The target, an SRPBCC domain-containing protein from Halobacteria, has this sequence: MPSVQASVEIAAPPSAVWAVLVGFETYREWNPLIRRVDGRPEPGHRLRVVIAQRGLPPTLIAPEVTRVVPERELSWRSAAPIPGAFDASHSFLLEPVDGGSRTRFTQTETFGGVAGALVSVALCGRVREGFVSMNGALRDRVEARERRRRE

The starting design, an 84-residue minibinder, has this one: EEIELTDEFLDFFMEVADAFQKKDPDKLKKLIEKFEKKNGYTVSYRAARYADDDDDDVEYLIVRIVDKGGYVFFIYASFKKKKR

Modelled complex:
């Protein structure tokens, strides 16, 4: 299955990263890729998510949450954010590192089906660019909040 | 060029998607007309459906917006309908 992923290390524990990740109401303030999320991060629930990929029209998807492991994983599945594409599975993964004082945050998108390989070739660079942009913004927001908390 | 995703656009986007998903064409029409009048836009839409490789239906809504300056934008919404 073709997939796209990007990671960043964040100088904060997974609990601090998780708080920002699931704080959907603040996404418009910091998230350049995911502009809005309505709904609750509970397995089986549907969300409403607005995605802004560079060079593509803004897209609303209605993903179903497939997995929630507090401070470790948020995953969902939906139609891909591009008309005509097959299903996509998206995961946000948090791995504690350096004894839990830091977090490796990873976004993964997997495109389903035989045509998924063609979609991934055409779009993987743009999708990865969006993940990298969001990862940097998440890191910056979490680390700024951690600095204020410690001061 | 990319459309600026203001609070107004995000609210419009969410309301239109909700009306479409609930199969409420009268509400969808009213939302679009209000948005056109407030902003001086011309807005049209179409819907399409296809089956994915899991035999679930995928519906999408394509909204075309032409602003006062003649720039054309698209907004897409996609919904996967699970079979029961």
């Amino acid at each position: 299955m073709p997939s796209v992923q990007a990671s960043v290390e964040i100088a904060a524990p997974p609990s601090a990263v998780w708080a920002v990740l699931v704080g959907f109401e603040t996404y418009r303030e910091w998230n350049p890729l995911i502009r809005r999320v309505d709904g609750r991060p509970e397995p089986g629930h549907r969300l409403r998510v607005v995605i802004a990929q560079r060079g593509l029209p803004p897209t609303l998807i209605a993903p179903e949450v497939t997995r929630v492991v507090p401070e470790r994983e948020l995953s969902w599945r939906s139609a891909a954010p591009i008309p005509g594409a097959f299903d996509a599975s998206h995961s946000f993964l948090l791995e504690p590192v350096d004894g839990g004082s830091r977090t490796r945050f990873t976004q993964t998108e997997t495109f389903g089906g035989v045509a998924g390989a063609l979609v991934s070739v055409a779009l993987c660079g743009r999708v990865r660019e969006g993940f990298v942009s969001m990862n940097g913004a998440l890191r910056d927001r979490v680390e700024a909040r951690e600095r204020r908390r410690r001061e | 060029e990319e459309i600026e995703l203001t609070d107004e656009f995000l609210d419009f986007f969410m309301e239109v998607a909700d009306a479409f998903q609930k199969k409420d064409p009268d509400k969808l029409k009213k939302l679009i007309e209000k948005f056109e009048k407030k902003n001086g836009y011309t807005v049209s839409y179409r819907a399409a459906r296809y089956a994915d490789d899991d035999d679930d239906d995928v519906e999408y809504l394509i909204v075309r917006i032409v602003d006062k300056g003649g720039y054309v934008f698209f907004i897409y919404a996609s919904f996967k309908k699970k079979k029961r």

The binder's third strand pairs with the target's backbone from Pro58 to Ala62. Its first helix covers the target's Val50 and Leu60, which are bordered by Arg28, Arg36 and Arg48, and its second strand reaches the target's Ala79 and Pro83. Every structure and binding effect here comes from computation, not measurement. Each mutant is compared with its parent, the best design so far.

Do leucine 5 to isoleucine, aspartate 53 to glutamate and tyrosine 76 to arginine together strengthen binding? Leu5 rests on the target's Arg35 and Pro58, Asp53 has no lasting partner, and Tyr76 lies against the target's Pro57 and Thr59 while pairing backbones with Pro58 and Leu60. No, predicted binding weakens. The mutant finds no reliable pose. A charge may sit poorly where the tyrosine ring lay, but these substitutions cannot be judged separately.

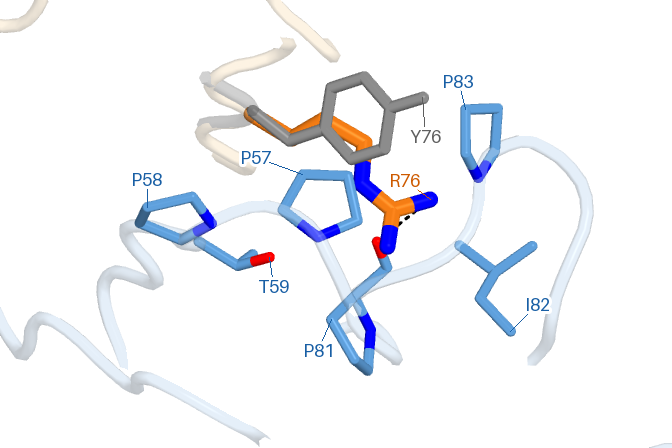
Tyrosine 76 to arginine near the target's Pro57, Pro58 and Thr59, with the old side chain gray, the new one orange and target residues blue. Only one of the repeated predictions is pictured each time, with dashes for its possible hydrogen bonds; the text counts only contacts that most of the models share.

Does phenylalanine 13 to asparagine undermine what the parent does well? This helix residue nestles among the target's Val50, Pro58, Thr59 and Leu60. Yes, predicted binding suffers badly. No dependable pose emerges, probably because a small polar amide cannot replace a ring on this largely nonpolar patch.

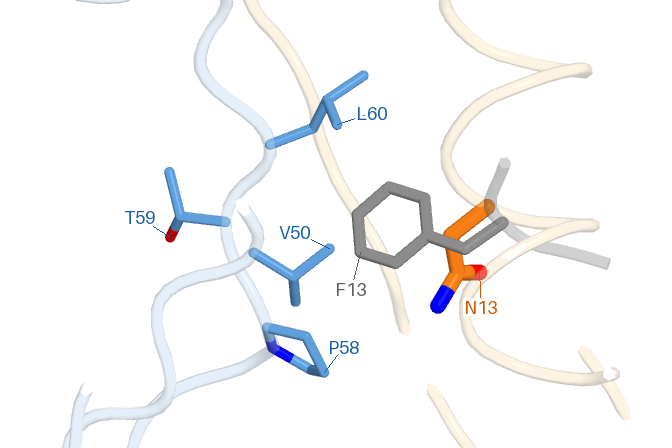
Phenylalanine 13 to asparagine, with the target's Val50, Pro58, Thr59 and Leu60.

True or false: aspartate 7 to glutamate, tyrosine 76 to arginine and alanine 77 to arginine would cost some binding? Asp7 forms a salt bridge with the target's Arg28, Tyr76 lies on Pro57 and Thr59, and Ala77 touches Leu60. True, the predicted loss is large. The pose is again uncertain. Bulky positive side chains on the pairing strand seem a poor match for a nonpolar patch bordered by arginines, though no one substitution can be blamed.

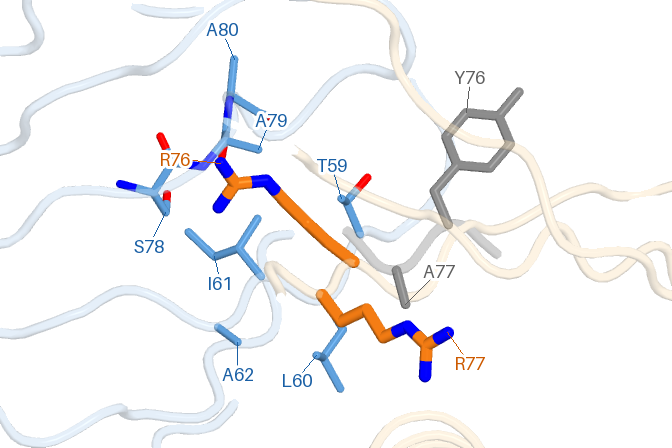
Tyrosine 76 and alanine 77 to arginine, laid onto the parent's pose beside the target's Thr59, Leu60 and Ile61.

Does glutamine 21 to glutamate bring about stronger binding? The glutamine, on the first helix, hydrogen-bonds to the target's Arg48. Yes, stronger binding is predicted. Glu21 forms salt bridges with the target's Arg46 and Arg48, so the gain likely comes from adding a complementary charge with almost no change in shape. This mutant becomes the parent.

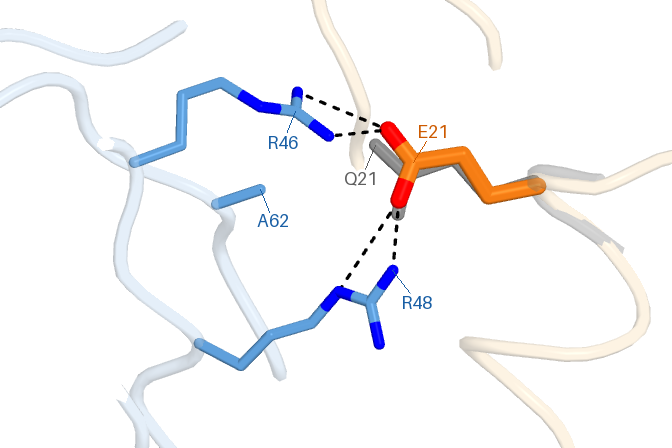
Glutamine 21 to glutamate, with the target's Arg46 and Arg48.

Does lysine 80 to isoleucine spoil anything for the parent? This third-strand lysine forms a salt bridge with the target's Asp87 but also sits near its positive Arg77. No, predicted binding improves. Ile80 settles against the target's Arg77, Ser78 and Ala79. The binder's Asp56 now pairs with that arginine, and its Asp52 and Asp54 no longer crowd the target's Asp87. Better packing and less repulsion apparently outweigh the lost salt bridge, and Ile80 is carried forward.

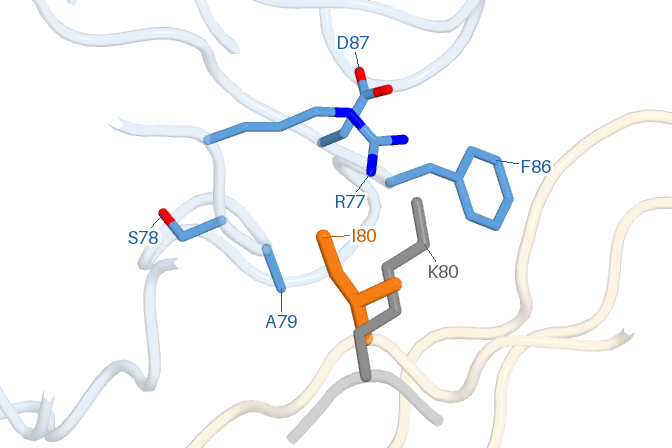
Lysine 80 to isoleucine, with the target's Arg77, Ser78, Ala79 and Asp87.

True or false: glutamate 21 to tryptophan would give up some binding? The glutamate bridges the target's Arg46 and Arg48. True, modelled binding falls. Trp21 leans on the target's Leu60 and Ala62 instead, which seems too little to repay the lost charge pairing. Glu21 stays.

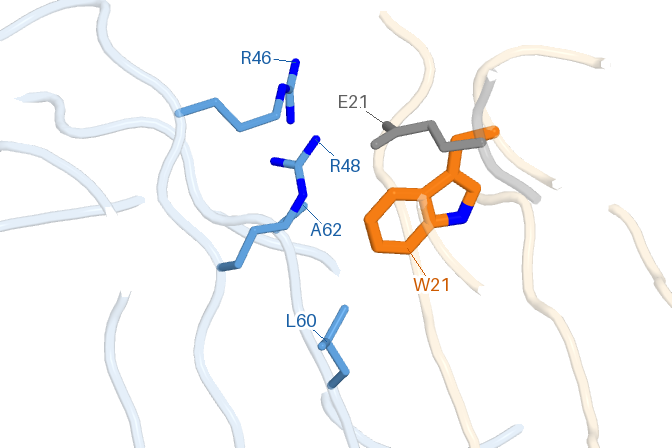
Glutamate 21 to tryptophan, with the target's Arg46, Arg48, Leu60 and Ala62.

Does isoleucine 75 to threonine tighten binding? This third-strand isoleucine rests against the target's Pro58. No, predicted binding is far weaker. Thr75 makes a backbone hydrogen bond with the target's Leu60 but leaves Pro58. The binder's Phe13 also loses that proline, and its Leu5 loses Arg35. A smaller, polar side chain probably loosens the whole nonpolar cluster.

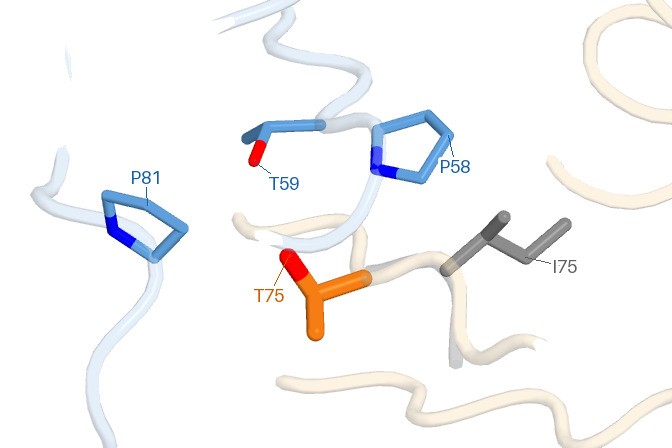
Isoleucine 75 to threonine, with the parent laid onto the new pose near the target's Pro58 and Thr59.

Do tyrosine 50 to valine, aspartate 52 to valine and alanine 77 to isoleucine undercut the parent? Tyr50 and Asp52, on the first strand, have no regular hold on the target, while Ala77 touches its Leu60. No, they build on its predicted binding. The binder's Val50 meets the target's Gly84 and Ala85. Val52 lies against the target's Ala85, Phe86 and Asp87 and pairs backbones with Val114, while Ile77 stays on Leu60.

Elsewhere, the binder's Asp53 gains a salt bridge to the target's Arg77 while nearing Asp87, its Ile62 reaches Pro83, and its Lys82 loses a salt bridge to Glu64. Bringing the first strand into the interface plausibly explains the gain, but the credit belongs to the set, and all three substitutions enter the parent.

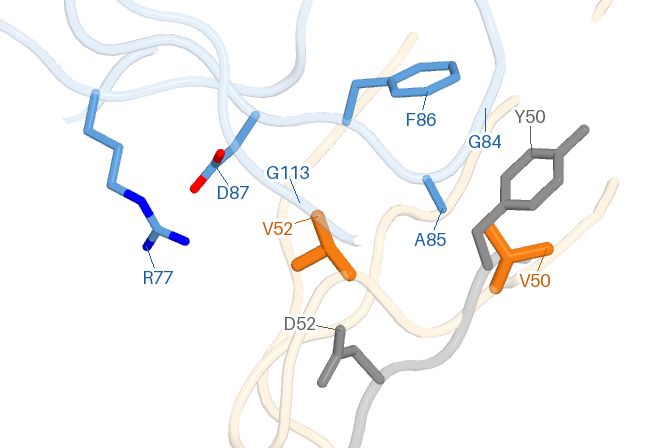
Tyrosine 50 and aspartate 52 to valine, with the parent laid onto the new pose near the target's Gly84, Ala85, Phe86 and Asp87.

True or false: alanine 17 to glycine would cost the binder some grip? The alanine's methyl group extends from the helix to the target's Leu60. False; predicted binding is about the same. Gly17 only grazes Leu60, and the binder's Phe79 picks up the target's Ile61. The methyl seems dispensable, but with no gain the parent stands.

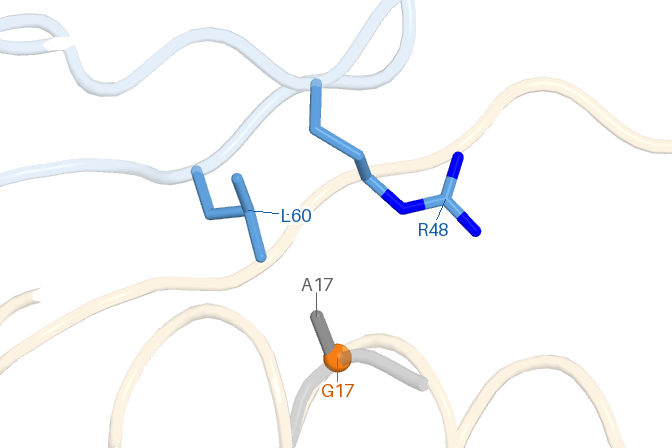
Alanine 17 to glycine, with the target's Arg48 and Leu60.

Do tyrosine 60 to valine, isoleucine 75 to leucine and tyrosine 76 to asparagine make binding stronger? Tyr60 covers the target's Pro83 and Gly84, Ile75 its Pro58, and Tyr76 its Pro57, Thr59 and Pro83. No; predicted binding roughly matches the parent's. Val60 just brushes the target's Ala85, Leu75 keeps Pro58, and Asn76 keeps Thr59 and the backbone pairing. The binder's Val52 loses the target's Asp87 and Val114, and its Ile62 loses Pro83. Neither tyrosine ring appears essential in this combination, perhaps because the strand pairing survives. The parent is unchanged.

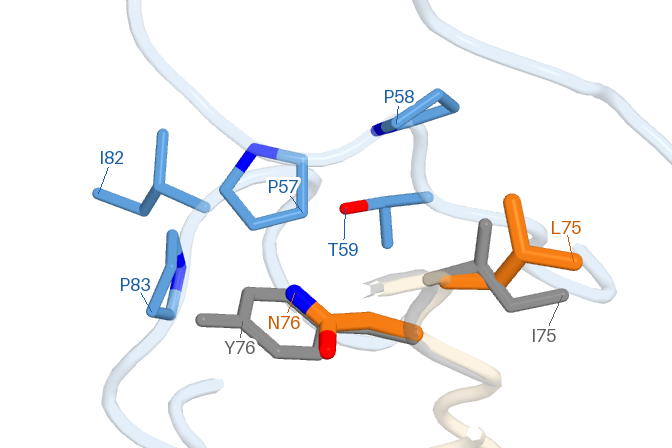
Tyrosine 76 to asparagine and isoleucine 75 to leucine, with the target's Pro57, Pro58, Thr59 and Pro83.

Does aspartate 53 to asparagine erode the parent's hold? The aspartate pairs with the target's Arg77 but lies close to its negative Asp87. No, the mutant keeps pace in predicted binding. Asn53 hardly meets either residue, so removing an attraction and a repulsion together may cancel out. Asp53 remains.

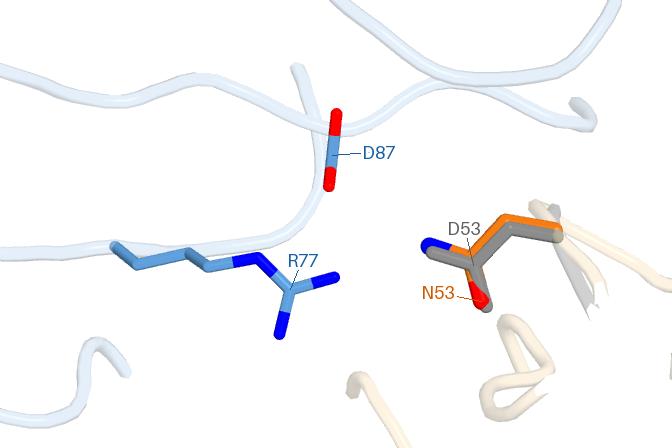
Aspartate 53 to asparagine, with the target's Arg77 and Asp87.

True or false: leucine 5 to phenylalanine would sacrifice some binding? This loop leucine touches the target's Arg35 and Pro58, and its backbone hydrogen-bonds to Arg28. True, and the computed loss is large. Phe5 additionally reaches the target's Val50 and Ala52, but the hydrogen bond goes. The binder's Ile62 also leaves the target's Pro83, and its Phe79 leaves Leu60. The ring may win local contact by nudging the rest of the binder out of place.

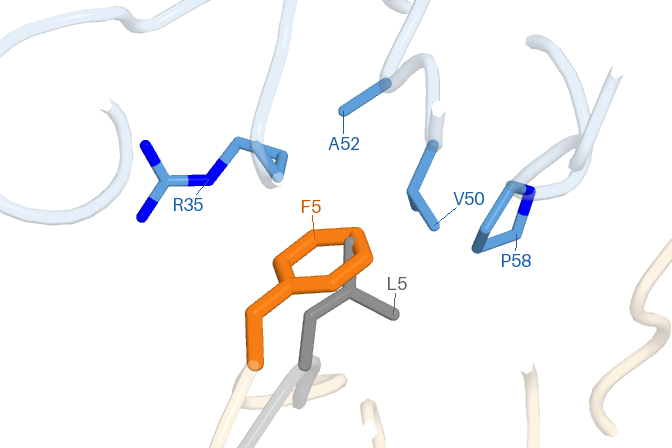
Leucine 5 to phenylalanine, with the target's Arg35, Val50, Ala52 and Pro58.

Does leucine 10 to isoleucine yield stronger binding? This helix leucine fits among the target's Arg28, Arg36 and Val50. No, predicted binding drops sharply. Ile10 retains only Arg36. The binder's Ser78 gains a backbone bond to the target's Ala62, but its Leu5 loses Arg35 and its Val52 loses Ala85. Isoleucine branches closer to the backbone, which probably spoils the fit despite its equal size.

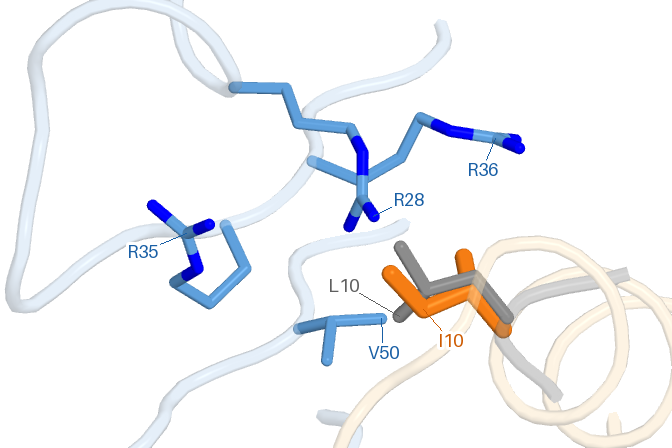
Leucine 10 to isoleucine, with the target's Arg28, Arg35, Arg36 and Val50.

Do methionine 14 to tryptophan, tyrosine 76 to valine and isoleucine 77 to tryptophan undermine the parent? Met14 lies among the target's Arg36, Arg48 and Leu60, Tyr76 meets its Pro57, Thr59 and Pro83, and Ile77 also touches Leu60. Yes, predicted binding is severely reduced. No convincing pose is found. Two tryptophans may overcrowd the space around Leu60, though the substitutions are not tested apart.

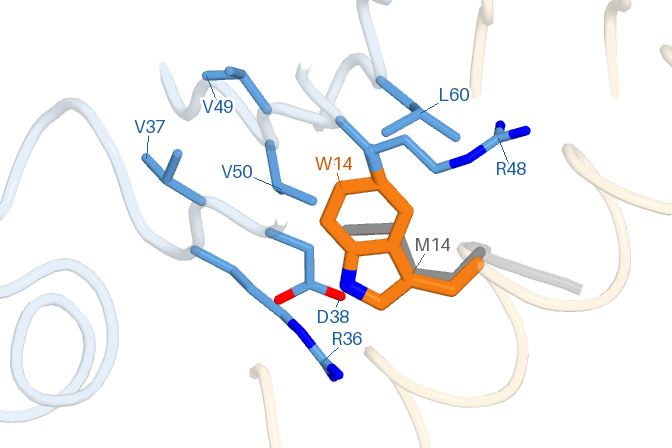
Methionine 14 to tryptophan, with the target's Arg36, Arg48, Val50 and Leu60.

True or false: leucine 5 to tryptophan would cost some binding? Again the leucine starts on the target's Arg35 and Pro58, with its backbone bonded to Arg28. True, much of the predicted binding is lost. Like phenylalanine, Trp5 adds the target's Val50 and Ala52 and gives up the bond to Arg28. The binder's Ser78 gains a backbone bond to the target's Ala62, but its Val52 leaves Ala85 and its Phe79 leaves Leu60. Both rings seem too bulky for this position.

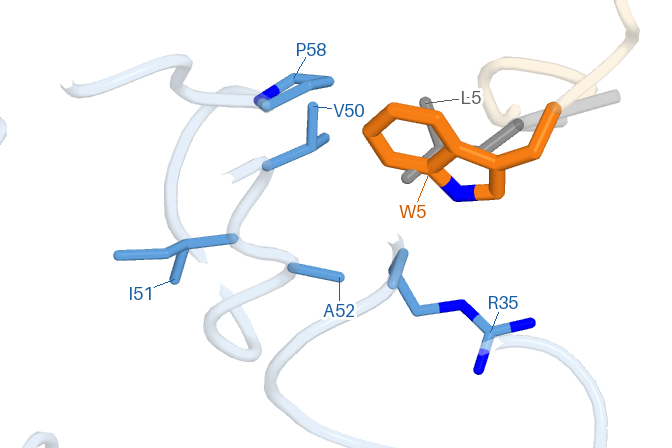
Leucine 5 to tryptophan, with the target's Arg35, Val50, Ala52 and Pro58.

Does aspartate 56 to proline improve binding? This second-strand aspartate forms a salt bridge with the target's Arg77. No, binding is predicted to weaken. Pro56 touches the target's Asp87 instead, and the binder's Val52 comes away from Ala85, Phe86 and Asp87. Besides removing a charge, proline restricts the backbone, which may displace the neighboring strand.

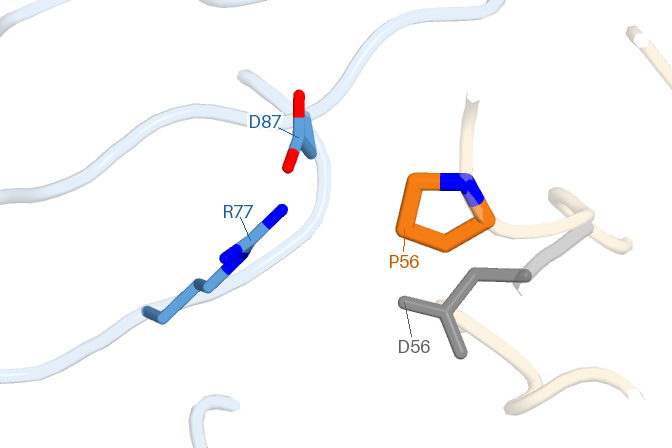
Aspartate 56 to proline, with the target's Arg77 and Asp87.

Does glutamate 21 to alanine undo something the parent does well? The glutamate holds the target's Arg46 and Arg48. Yes, predicted binding falls steeply. Ala21 has no lasting contact. The binder's Asp18 loses its own salt bridge to the target's Arg48, its Ile62 leaves Pro83, and its Phe79 leaves Leu60. Glutamate outperforms glutamine, tryptophan and alanine here, which suggests that a negative charge with enough reach anchors this end of the helix.

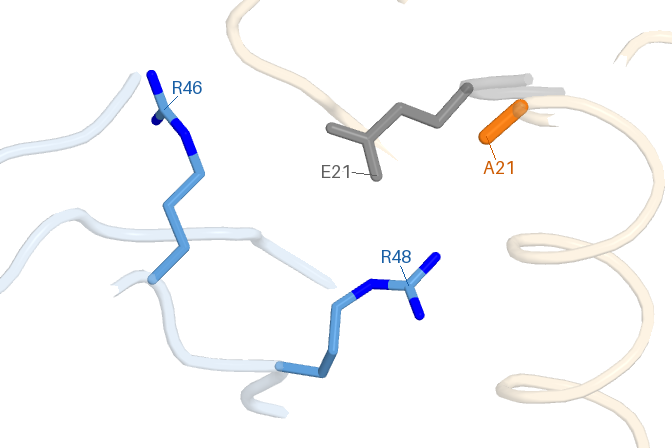
Glutamate 21 to alanine, with the target's Arg46 and Arg48.

True or false: isoleucine 77 to leucine would forfeit some binding? The isoleucine sits on the third strand against the target's Leu60. True, predicted binding is much poorer. Leu77 still touches Leu60, but the binder's Ile62 loses the target's Pro83 and its Ile75 loses Pro58. These changes hardly explain so large a drop, although isoleucine's stronger preference for strands may contribute.

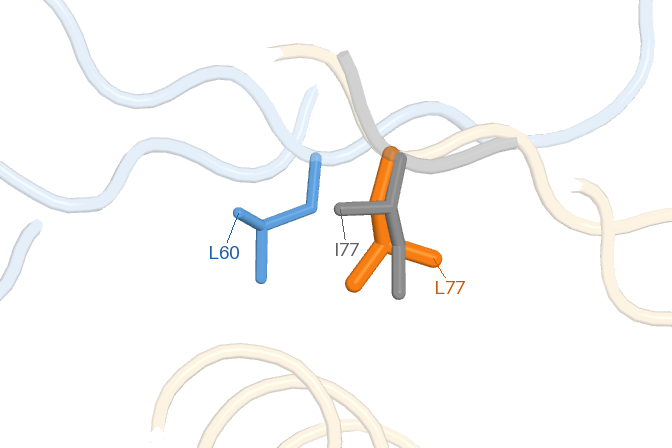
Isoleucine 77 to leucine, with the target's Leu60.

The best design overall carries glutamine 21 to glutamate, tyrosine 50 to valine, aspartate 52 to valine, alanine 77 to isoleucine and lysine 80 to isoleucine. It is predicted to bind far better than the starting design, with a confidently modelled interface.

Its sequence is: EEIELTDEFLDFFMEVADAFEKKDPDKLKKLIEKFEKKNGYTVSYRAARVAVDDDDDVEYLIVRIVDKGGYVFFIYISFIKKKR

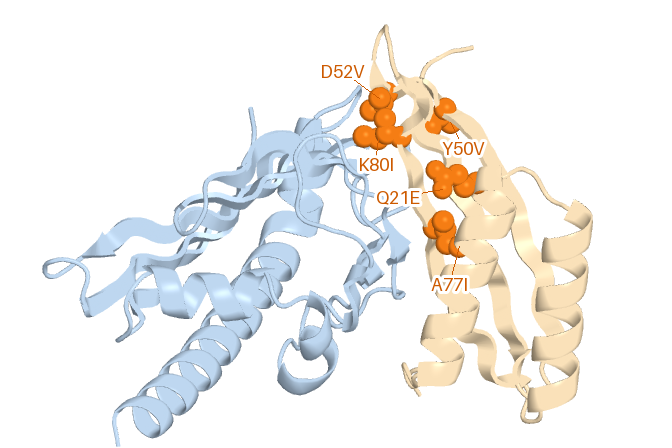
The final complex, with the target pale blue, the binder pale orange and the side chains that differ from the start as orange spheres.

So what does this target want from a binder? The predictions favor a strand paired with the target's backbone at Pro58 and Leu60, surrounded by closely fitted nonpolar side chains: leucine at binder positions 5 and 10, phenylalanine at 13, isoleucine or perhaps leucine at 75, and isoleucine at 77. Beyond this core, they favor isoleucine at 80 beside the target's Arg77 and, as part of a set with Ile77, valines at 50 and 52 against the target's stretch from Gly84 to Asp87.

Around the rim, the predictions favor acids facing the target's arginines, most clearly the binder's Glu21 and probably its Asp56. Binder positions 17 and 53 tolerate the small changes tried, and 60 and 76 can shed their rings in at least one combination.

The predictions disfavor polar side chains at binder positions 13 and 75, aromatic rings at 5, proline at 56 and loss of the charge at 21. Combinations that put arginine or tryptophan on the pairing strand also fare poorly. Even exchanging leucine and isoleucine is costly at 10 and 77, so the shape of a nonpolar side chain appears to matter as much as its chemistry.